# Reshaping a minibinder against a Spy/CpxP family chaperone

A tryptophan on one of the target's helices is the most distinctive residue of this site, offering a broad aromatic face and a ring NH that can donate a hydrogen bond. The target is a Spy/CpxP family protein refolding chaperone from a Gemmatimonadota bacterium, and the binder has 66 residues in three helices.

Target: MTRKWTMSLALALLAGPVMAQQAQPPAQQPQPWRLGMGPGALGVLGPGRQVGVYVPQHLVNRREALGLTPEQVARLEALAQEAKQASDKAEAEAKTHWDQLAELWKQATPDVNQVRTHAQAAMQAMQGARVAHLVAAAQAKAVLTAEQRGRVAGWADAGRMRMQQRMHRPGRMGRMPMRMRRWPVPPLQR

Starting binder: DDDDEIKSILEMLYYMLQYYIFKLEIAIVEAEFDEDEDEEEVRELYPLYPMLKSMAEFIESYMRKR

Computed backbone of the complex, before any changes:
């Protein structure tokens, strides 16, 4: 619940003033799927897409369609719990530093050294959370058989193609539903 | 120094945005796997992703001109 609020508040509070001061308008609206498809190691729509394909809990939720054995399910559930614990801890650390930065920014002359210290700590915590998710996805991928990985890859490709078709119809997709249940997505009540 | 303070804030914002984009990419893939539930969830995700990516690219571009 509160994690979605934190993301929304952070984006609203930080992006507006900085962009207004030194804004350079983008020449064109970028293509969203192409922004994540840079020449990085994954070669796909950002590293989060590859992690999303092999999120351990997502695989457990699809156990019947994948034909997961009870041993595979137990292993994937353990990986999901480990990743959640690591990412929750790292996000709580980042939030603590974020709250300190918000307090410092209320001062007329914020202490620059404290700003730097908390900013660096928040960035390090967020990267640790990202790494925890990447590691869990890699370990989950190794739990699957080659046939099961083929099924997951096929589903990911089909979903990607469907998403690309929807991106060519932007007028229909302009509204934001208020709730999403699969993943902790930003709350839309702000 | 104002430039150093602005740079620190922009770096923090950039990395915070990158993490949120990473989490959003995970959510988009989850929604893609569930065709029946995906239609509403995908509609929520579509406008957020390009907006966040554009913000991150703008910040990255601005920091390179420093």
């Amino acid at each position: 619940m509160t994690r979605k609020w934190t993301m929304s508040l952070a984006l609203a509070l930080l992006a507006g003033p900085v962009m207004a001061q030194q804004a350079q308008p983008p020449a064109q609206q970028p293509q969203p799927w192409r922004l994540g498809m840079g020449p990085g190691a994954l070669g796909v729509l950002g590293p989060g897409r590859q992690v999303g394909v092999y999120v351990p809990q997502h695989l457990v939720n699809r156990r019947e369609a994948l034909g997961l054995t009870p041993e595979q399910v137990a292993r994937l559930e353990a990986l999901a719990q480990e990743a959640k614990q690591a990412s929750d801890k790292a996000e709580a650390e980042a939030k603590t530093h974020w709250d300190q930065l918000a307090e410092l920014w209320k001062q007329a002359t914020p202490d620059v050294n404290q700003v730097r210290t908390h900013a660096q700590a928040a960035m390090q915590a967020m990267q640790g959370a990202r790494v925890a998710h990447l590691v869990a996805a890699a370990q989950a991928k190794a739990v699957l058989t080659a046939e099961q990985r083929g099924r997951v890859a096929g589903w990911a490709d089909a979903g990607r193609m469907r998403m690309q078709q929807r991106m060519h119809r932007p007028g229909r997709m302009g509204r934001m539903p208020m709730r999403m249940r699969r993943w902790p997505v930003p709350p839309l009540q702000r | 120094d104002d430039d150093d303070e602005i740079k620190s804030i922009l770096e923090m914002l950039y990395y915070m945005l990158q993490y949120y984009i990473f989490k959003l990419e995970i959510a988009i893939v989850e929604a893609e796997f569930d065709e029946d539930e995906d239609e509403e969830e995908v509609r929520e995700l579509y406008p957020l992703y390009p907006m966040l990516k554009s913000m991150a690219e703008f910040i990255e571009s601005y920091m390179r001109k420093r």

The structures and binding outcomes here all come from prediction, and nothing is measured. The tryptophan is target Trp98. Mutations always refer to the binder, and each variant is built on the current lead, initially the starting binder.

## The long first helix

Once Leu13Phe and Glu25Asp are introduced, the binder is predicted to bind more weakly, and no reliable pose emerges. Both sit on the first helix. Leu13 only grazes target Leu14, whereas Glu25 rests on a glycine-rich target loop and hydrogen-bonds to its backbone at Gly48. Aspartate may be too short to reach, although the bulkier phenylalanine could also be responsible.

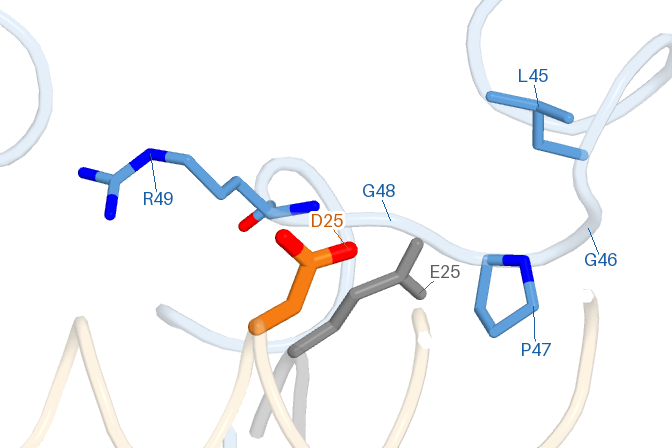
Glu25Asp beside target Leu45 to Arg49, with the old side chain gray, the new one orange and target residues blue. Here and below, any dashes link polar atoms that lie close in one sampled model; some don't hold up in repeat predictions, and the text doesn't count them.

With the Ser8Ile variant, binding is expected to increase, and it becomes the current lead. Ser8 brushes target Arg116 and Ala119, and isoleucine just as lightly touches target Val115 and Ala119. A nonpolar side chain plausibly suits these neighbors better. The pose also shifts, giving binder Asp34 a backbone hydrogen bond with target Arg162.

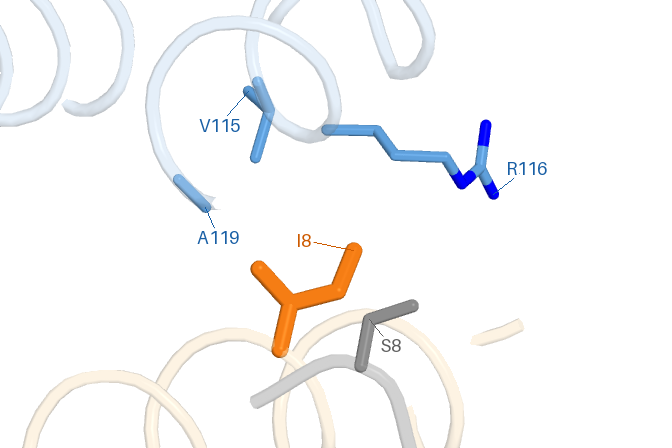
Ser8Ile with target Val115, Arg116 and Ala119.

After Met12Arg, the binder is predicted to bind far more loosely. Met12, one turn along, lies against target Trp98, Leu101, Ala119, Ala122 and Met123. With arginine, the model finds no dependable pose, probably because this greasy patch offers nothing to compensate a buried charge.

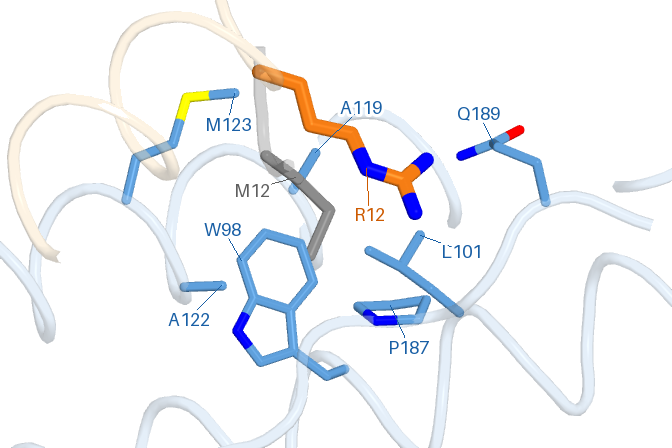
Met12Arg with target Trp98, Leu101, Ala119, Ala122 and Met123.

## The third helix and the target's glycines

If Pro50Phe is tested, it should come out about level with the current lead, which stays in place. Pro50, on the third helix, has no consistent partner. Phenylalanine reaches target Gly36 in a shifted pose, but this added contact brings no evident benefit.

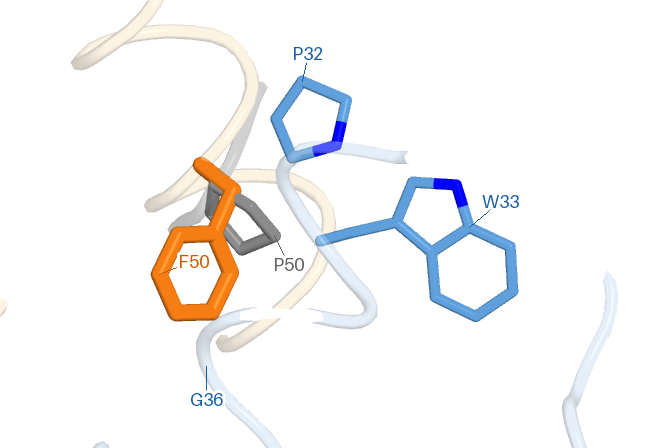
Pro50Phe with target Pro32, Trp33 and Gly36.

Once Glu25Trp and Tyr62Lys are introduced, the binder becomes a much weaker binder in the prediction, with no trustworthy pose. Tyr62, on the third helix, has no steady contact to lose, while Glu25 hydrogen-bonds to the backbone of target Gly46 and Gly48. Tryptophan cannot accept such bonds and may crowd the loop. Both replacements of Glu25 thus point the same way, though neither is tested alone.

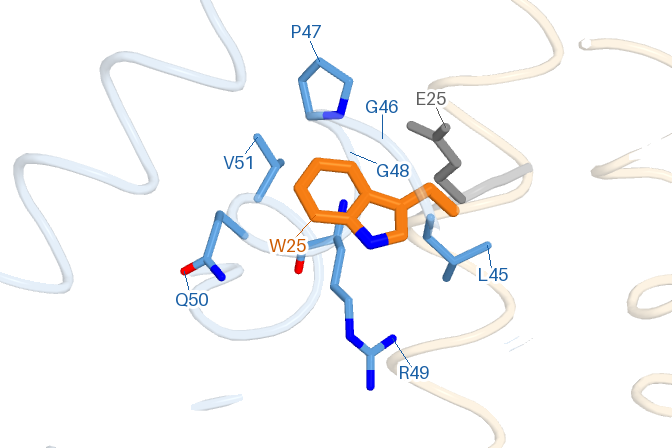
Glu25Trp laid onto the earlier design's pose, with target Leu45 to Val51.

## From end to end of the first helix

For the variant with Glu5Ala and Phe33Met, binding is expected to rise, making it the current lead. Neither residue at position 5 has a stable contact. At the helix's far end, Met33 keeps phenylalanine's packing against target Val53, Trp155 and Ala156 and its backbone hydrogen bond with target Arg62, but leaves target His58. Flexible methionine may settle more easily here, and alanine favors helices, but the contacts do not clearly explain the gain.

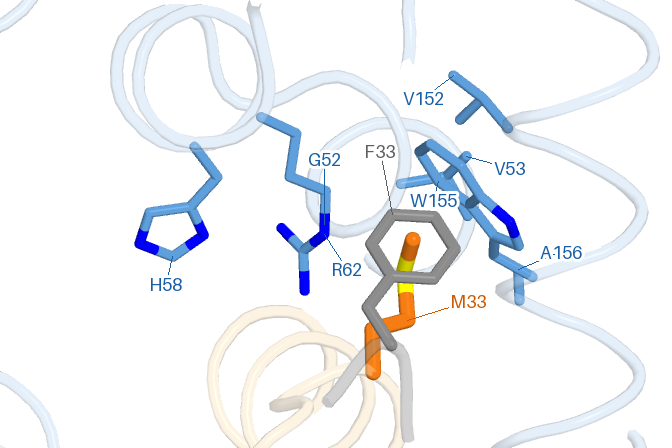
Phe33Met with target Val53, His58, Arg62, Trp155 and Ala156.

After Ile26Leu, Val29Ala and Tyr62Phe, the modelled binder holds on more loosely. Leu26 trades target Gly52 for target His133, the smaller Ala29 no longer reaches target Val53, and position 62 remains without a partner. Binder Phe22 also slips off target Pro47. Thinner packing along the middle of the helix is a reasonable explanation, though no single mutation can be blamed.

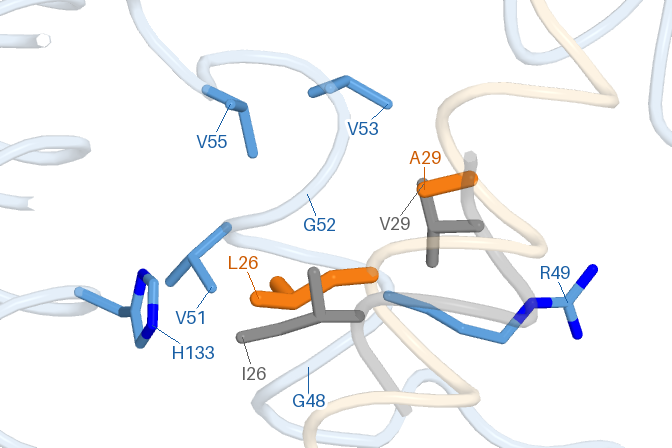
Ile26Leu and Val29Ala with target Gly48, Val51, Gly52, Val53 and His133.

If Met12Ala, Tyr15Val and Tyr20Asp are tested together, the variant should come out ahead, so it takes over as the current lead. Ala12 retains only target Ala119 and Met123, Val15 keeps target Met123 but leaves Gln127, and Asp20 skims target Leu9 where tyrosine had no steady contact. Smaller side chains may let the helix reseat, since binder Tyr19 gains packing and a hydrogen bond with target His133. Position 12 can evidently do without methionine, which suggests that arginine's problem is what it brings into the patch.

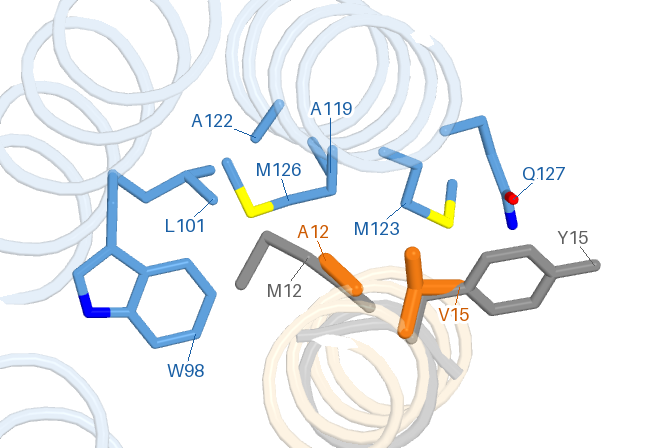
Met12Ala and Tyr15Val with target Trp98, Leu101, Ala119, Met123 and Gln127.

Once Asp2Asn, Glu30Asp and Leu48Glu are introduced, the binder is modelled as binding more tightly, and all three are carried forward. Asn2 adds a hydrogen bond to the backbone of target Ala108. Asp30 gives up glutamate's hydrogen bond to target His58 but still packs there, gaining a salt bridge and a backbone hydrogen bond with target Arg62. Position 48, on the third helix, hardly meets the target either way. New polar anchors near both ends of the first helix may share the credit.

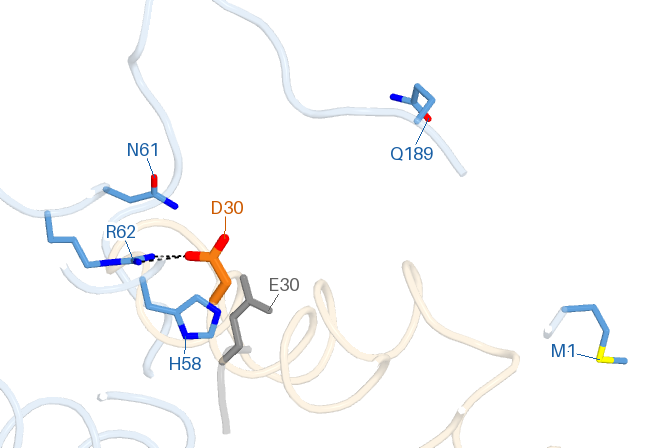
Glu30Asp with target His58, Asn61 and Arg62.

## Around the target's tryptophans and arginines

When the variant with Met16Gln, Tyr49Glu and Glu60Leu is considered, binding is expected to fall. Gln16 hydrogen-bonds to target Trp98 but loses methionine's packing on target Trp5 and Thr6. On the third helix, Glu49 forms a salt bridge with target Arg49, abandoning tyrosine's contacts with target Trp33, Arg34 and Leu35, while Leu60 picks up target Trp33. The new polar bonds may not repay the lost packing, since polar groups must shed water to form them.

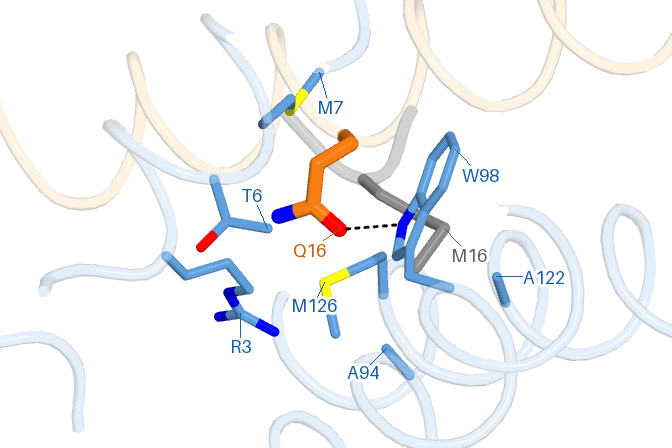
Met16Gln with target Thr6, Trp98 and Met126.

After Glu32His, the binder is predicted to bind less tightly. Glu32, late in the first helix, forms a salt bridge with target Arg49. Histidine keeps the backbone hydrogen bond with target Arg162 but packs on target Gly159 and Met163 instead. This mutation comes alone, and losing a negative charge among arginines is the likeliest cause, even though binder Glu37 gains a salt bridge with target Arg162.

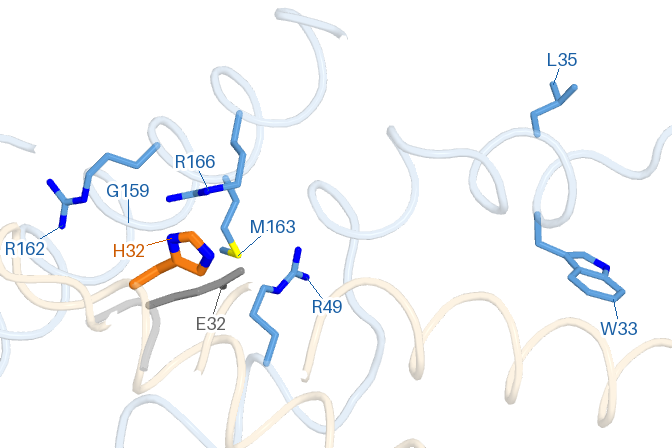
Glu32His with target Arg49, Gly159, Arg162 and Met163.

## The flanks of the first helix and its neighbors

If Phe22Met, Met33Gly and Glu44Asp are tested, the variant should finish far behind the current lead. Phe22 spans target Gly46, Pro47, Arg130, His133 and Leu134, of which methionine keeps only Arg130 and His133. Gly33 loses the packing on target Val53, His58 and Trp155, and position 44, on the second helix, has no steady partner either way. Stripping two packing sites at once probably explains the large drop, and glycine may also loosen the helix.

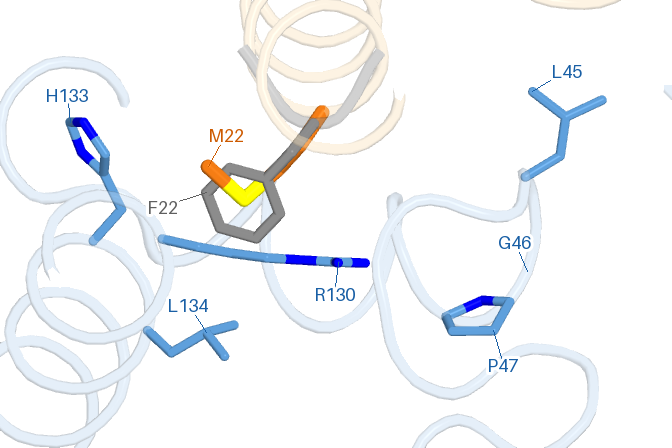
Phe22Met with target Gly46, Pro47, Arg130, His133 and Leu134.

Once Ala5Met, Phe22Tyr and Met55Trp are introduced, the prediction is for a weaker binder. Met5 extends alanine's contact with target Val115 to Trp105, Pro110 and Val112, and Trp55 stays on target Leu14, as methionine does. Tyr22, however, touches only target Leu42 and His133. Its hydroxyl may fit poorly where the plain ring sits, though the other mutations could contribute.

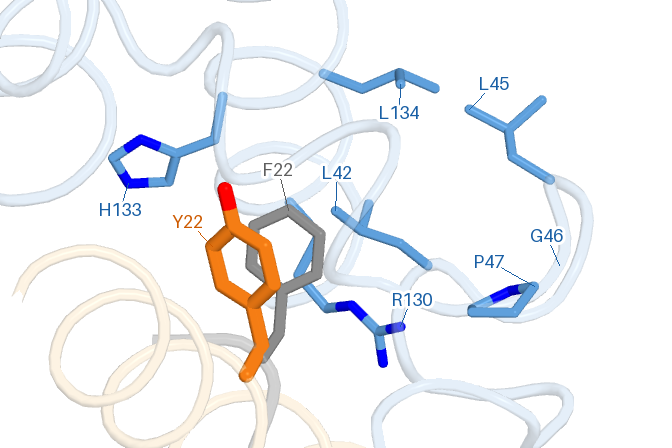
Phe22Tyr with target Leu42, Pro47, Arg130, His133 and Leu134.

For the variant with Asp1Glu, Ile21Lys and Arg43Gly, binding is expected to drop sharply. Position 1 loses a faint touch on target Val112, Lys21 meets target Met37 where isoleucine skims target Leu45, and Gly43 loses arginine's packing on target Trp33. The binder adopts a different pose altogether. A new charge on the first helix or a glycine in the second could disturb it, but these few contacts do not settle the cause.

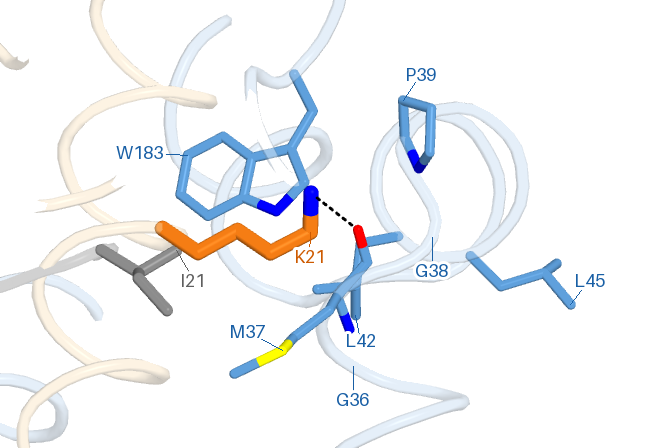
Ile21Lys with target Met37, Leu42 and Leu45.

After Ile28Ser, the binder is expected to have a looser grip. Ile28, on the first helix, packs against target Trp33 and Leu35, and serine exchanges this for a hydrogen bond to target Arg49. Binder Phe22 and Glu25 also lose contacts with the glycine-rich loop, suggesting that isoleucine's nonpolar bulk helps keep the whole region seated.

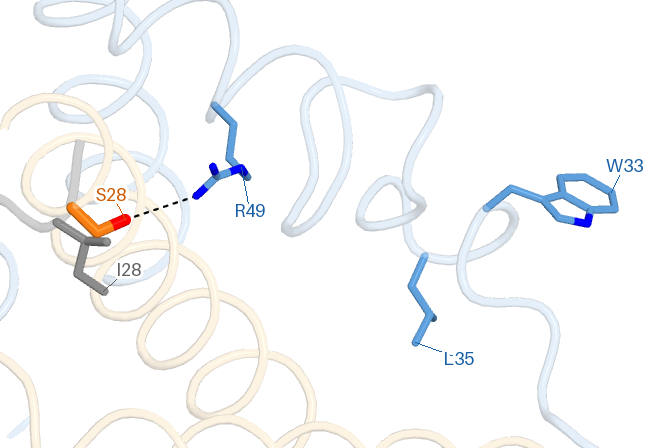
Ile28Ser with target Trp33, Leu35 and Arg49.

If Met33Val, Glu57Gln and Phe58Ile are tested, the variant should trail the current lead. Val33 keeps target Arg62 and Trp155 but misses Val53 and His58. On the third helix, position 57 stays without a partner, while Ile58 merely grazes target Val18 and Gln22, where phenylalanine covers both along with Leu14, Met19 and Pro25. Both branched replacements appear too short for their sites.

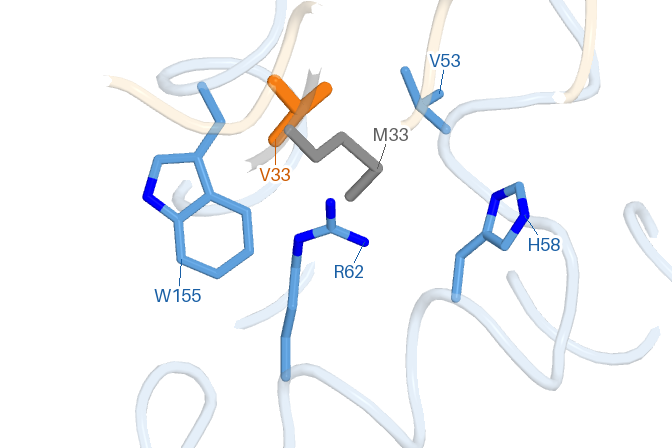
Met33Val with target Val53, His58, Arg62 and Trp155.

## What the target asks of a binder

The best design carries Asp2Asn, Glu5Ala, Ser8Ile, Met12Ala, Tyr15Val, Tyr20Asp, Glu30Asp, Phe33Met and Leu48Glu. It is predicted to bind far better than the starting binder, with a confidently modelled interface.

Best design: DNDDAIKIILEALYVMLQYDIFKLEIAIVDAEMDEDEDEEEVRELYPEYPMLKSMAEFIESYMRKR

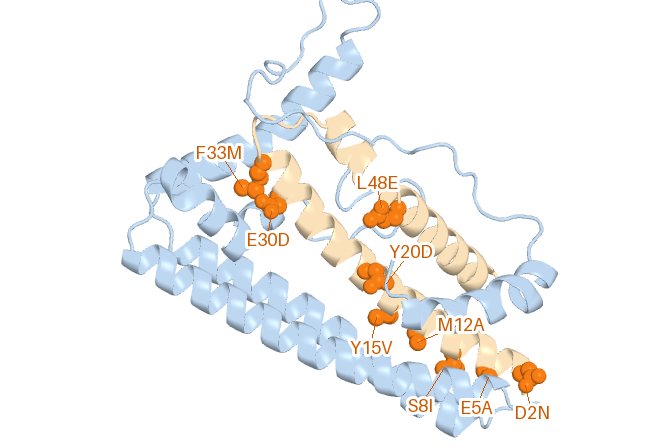
The final complex, with the target pale blue, the binder pale orange and side chains that differ from the start as orange spheres.

The predictions favor a first helix that carries most of the interface through nonpolar packing. That means isoleucine at 8, small nonpolar residues at 12 and 15, methionine at 16 against target Trp98, phenylalanine at 22, branched side chains at 26, 28 and 29, and a long nonpolar one at 33. Binder Tyr49 and Phe58 add aromatic contacts from the third helix.

They also favor well-placed polar groups on the binder: Asn2 and Glu25 against the target backbone, Tyr19 at target Glu91 and His133, Asp30 at target Arg62, and Glu32 at target Arg49. They argue against arginine at 12, resizing Glu25, removing the charge at 32, placing glycine in the helices, and trading nonpolar packing for an isolated polar bond. The evidence is firmest at positions 8, 12, 28 and 32, where mutations are tested singly.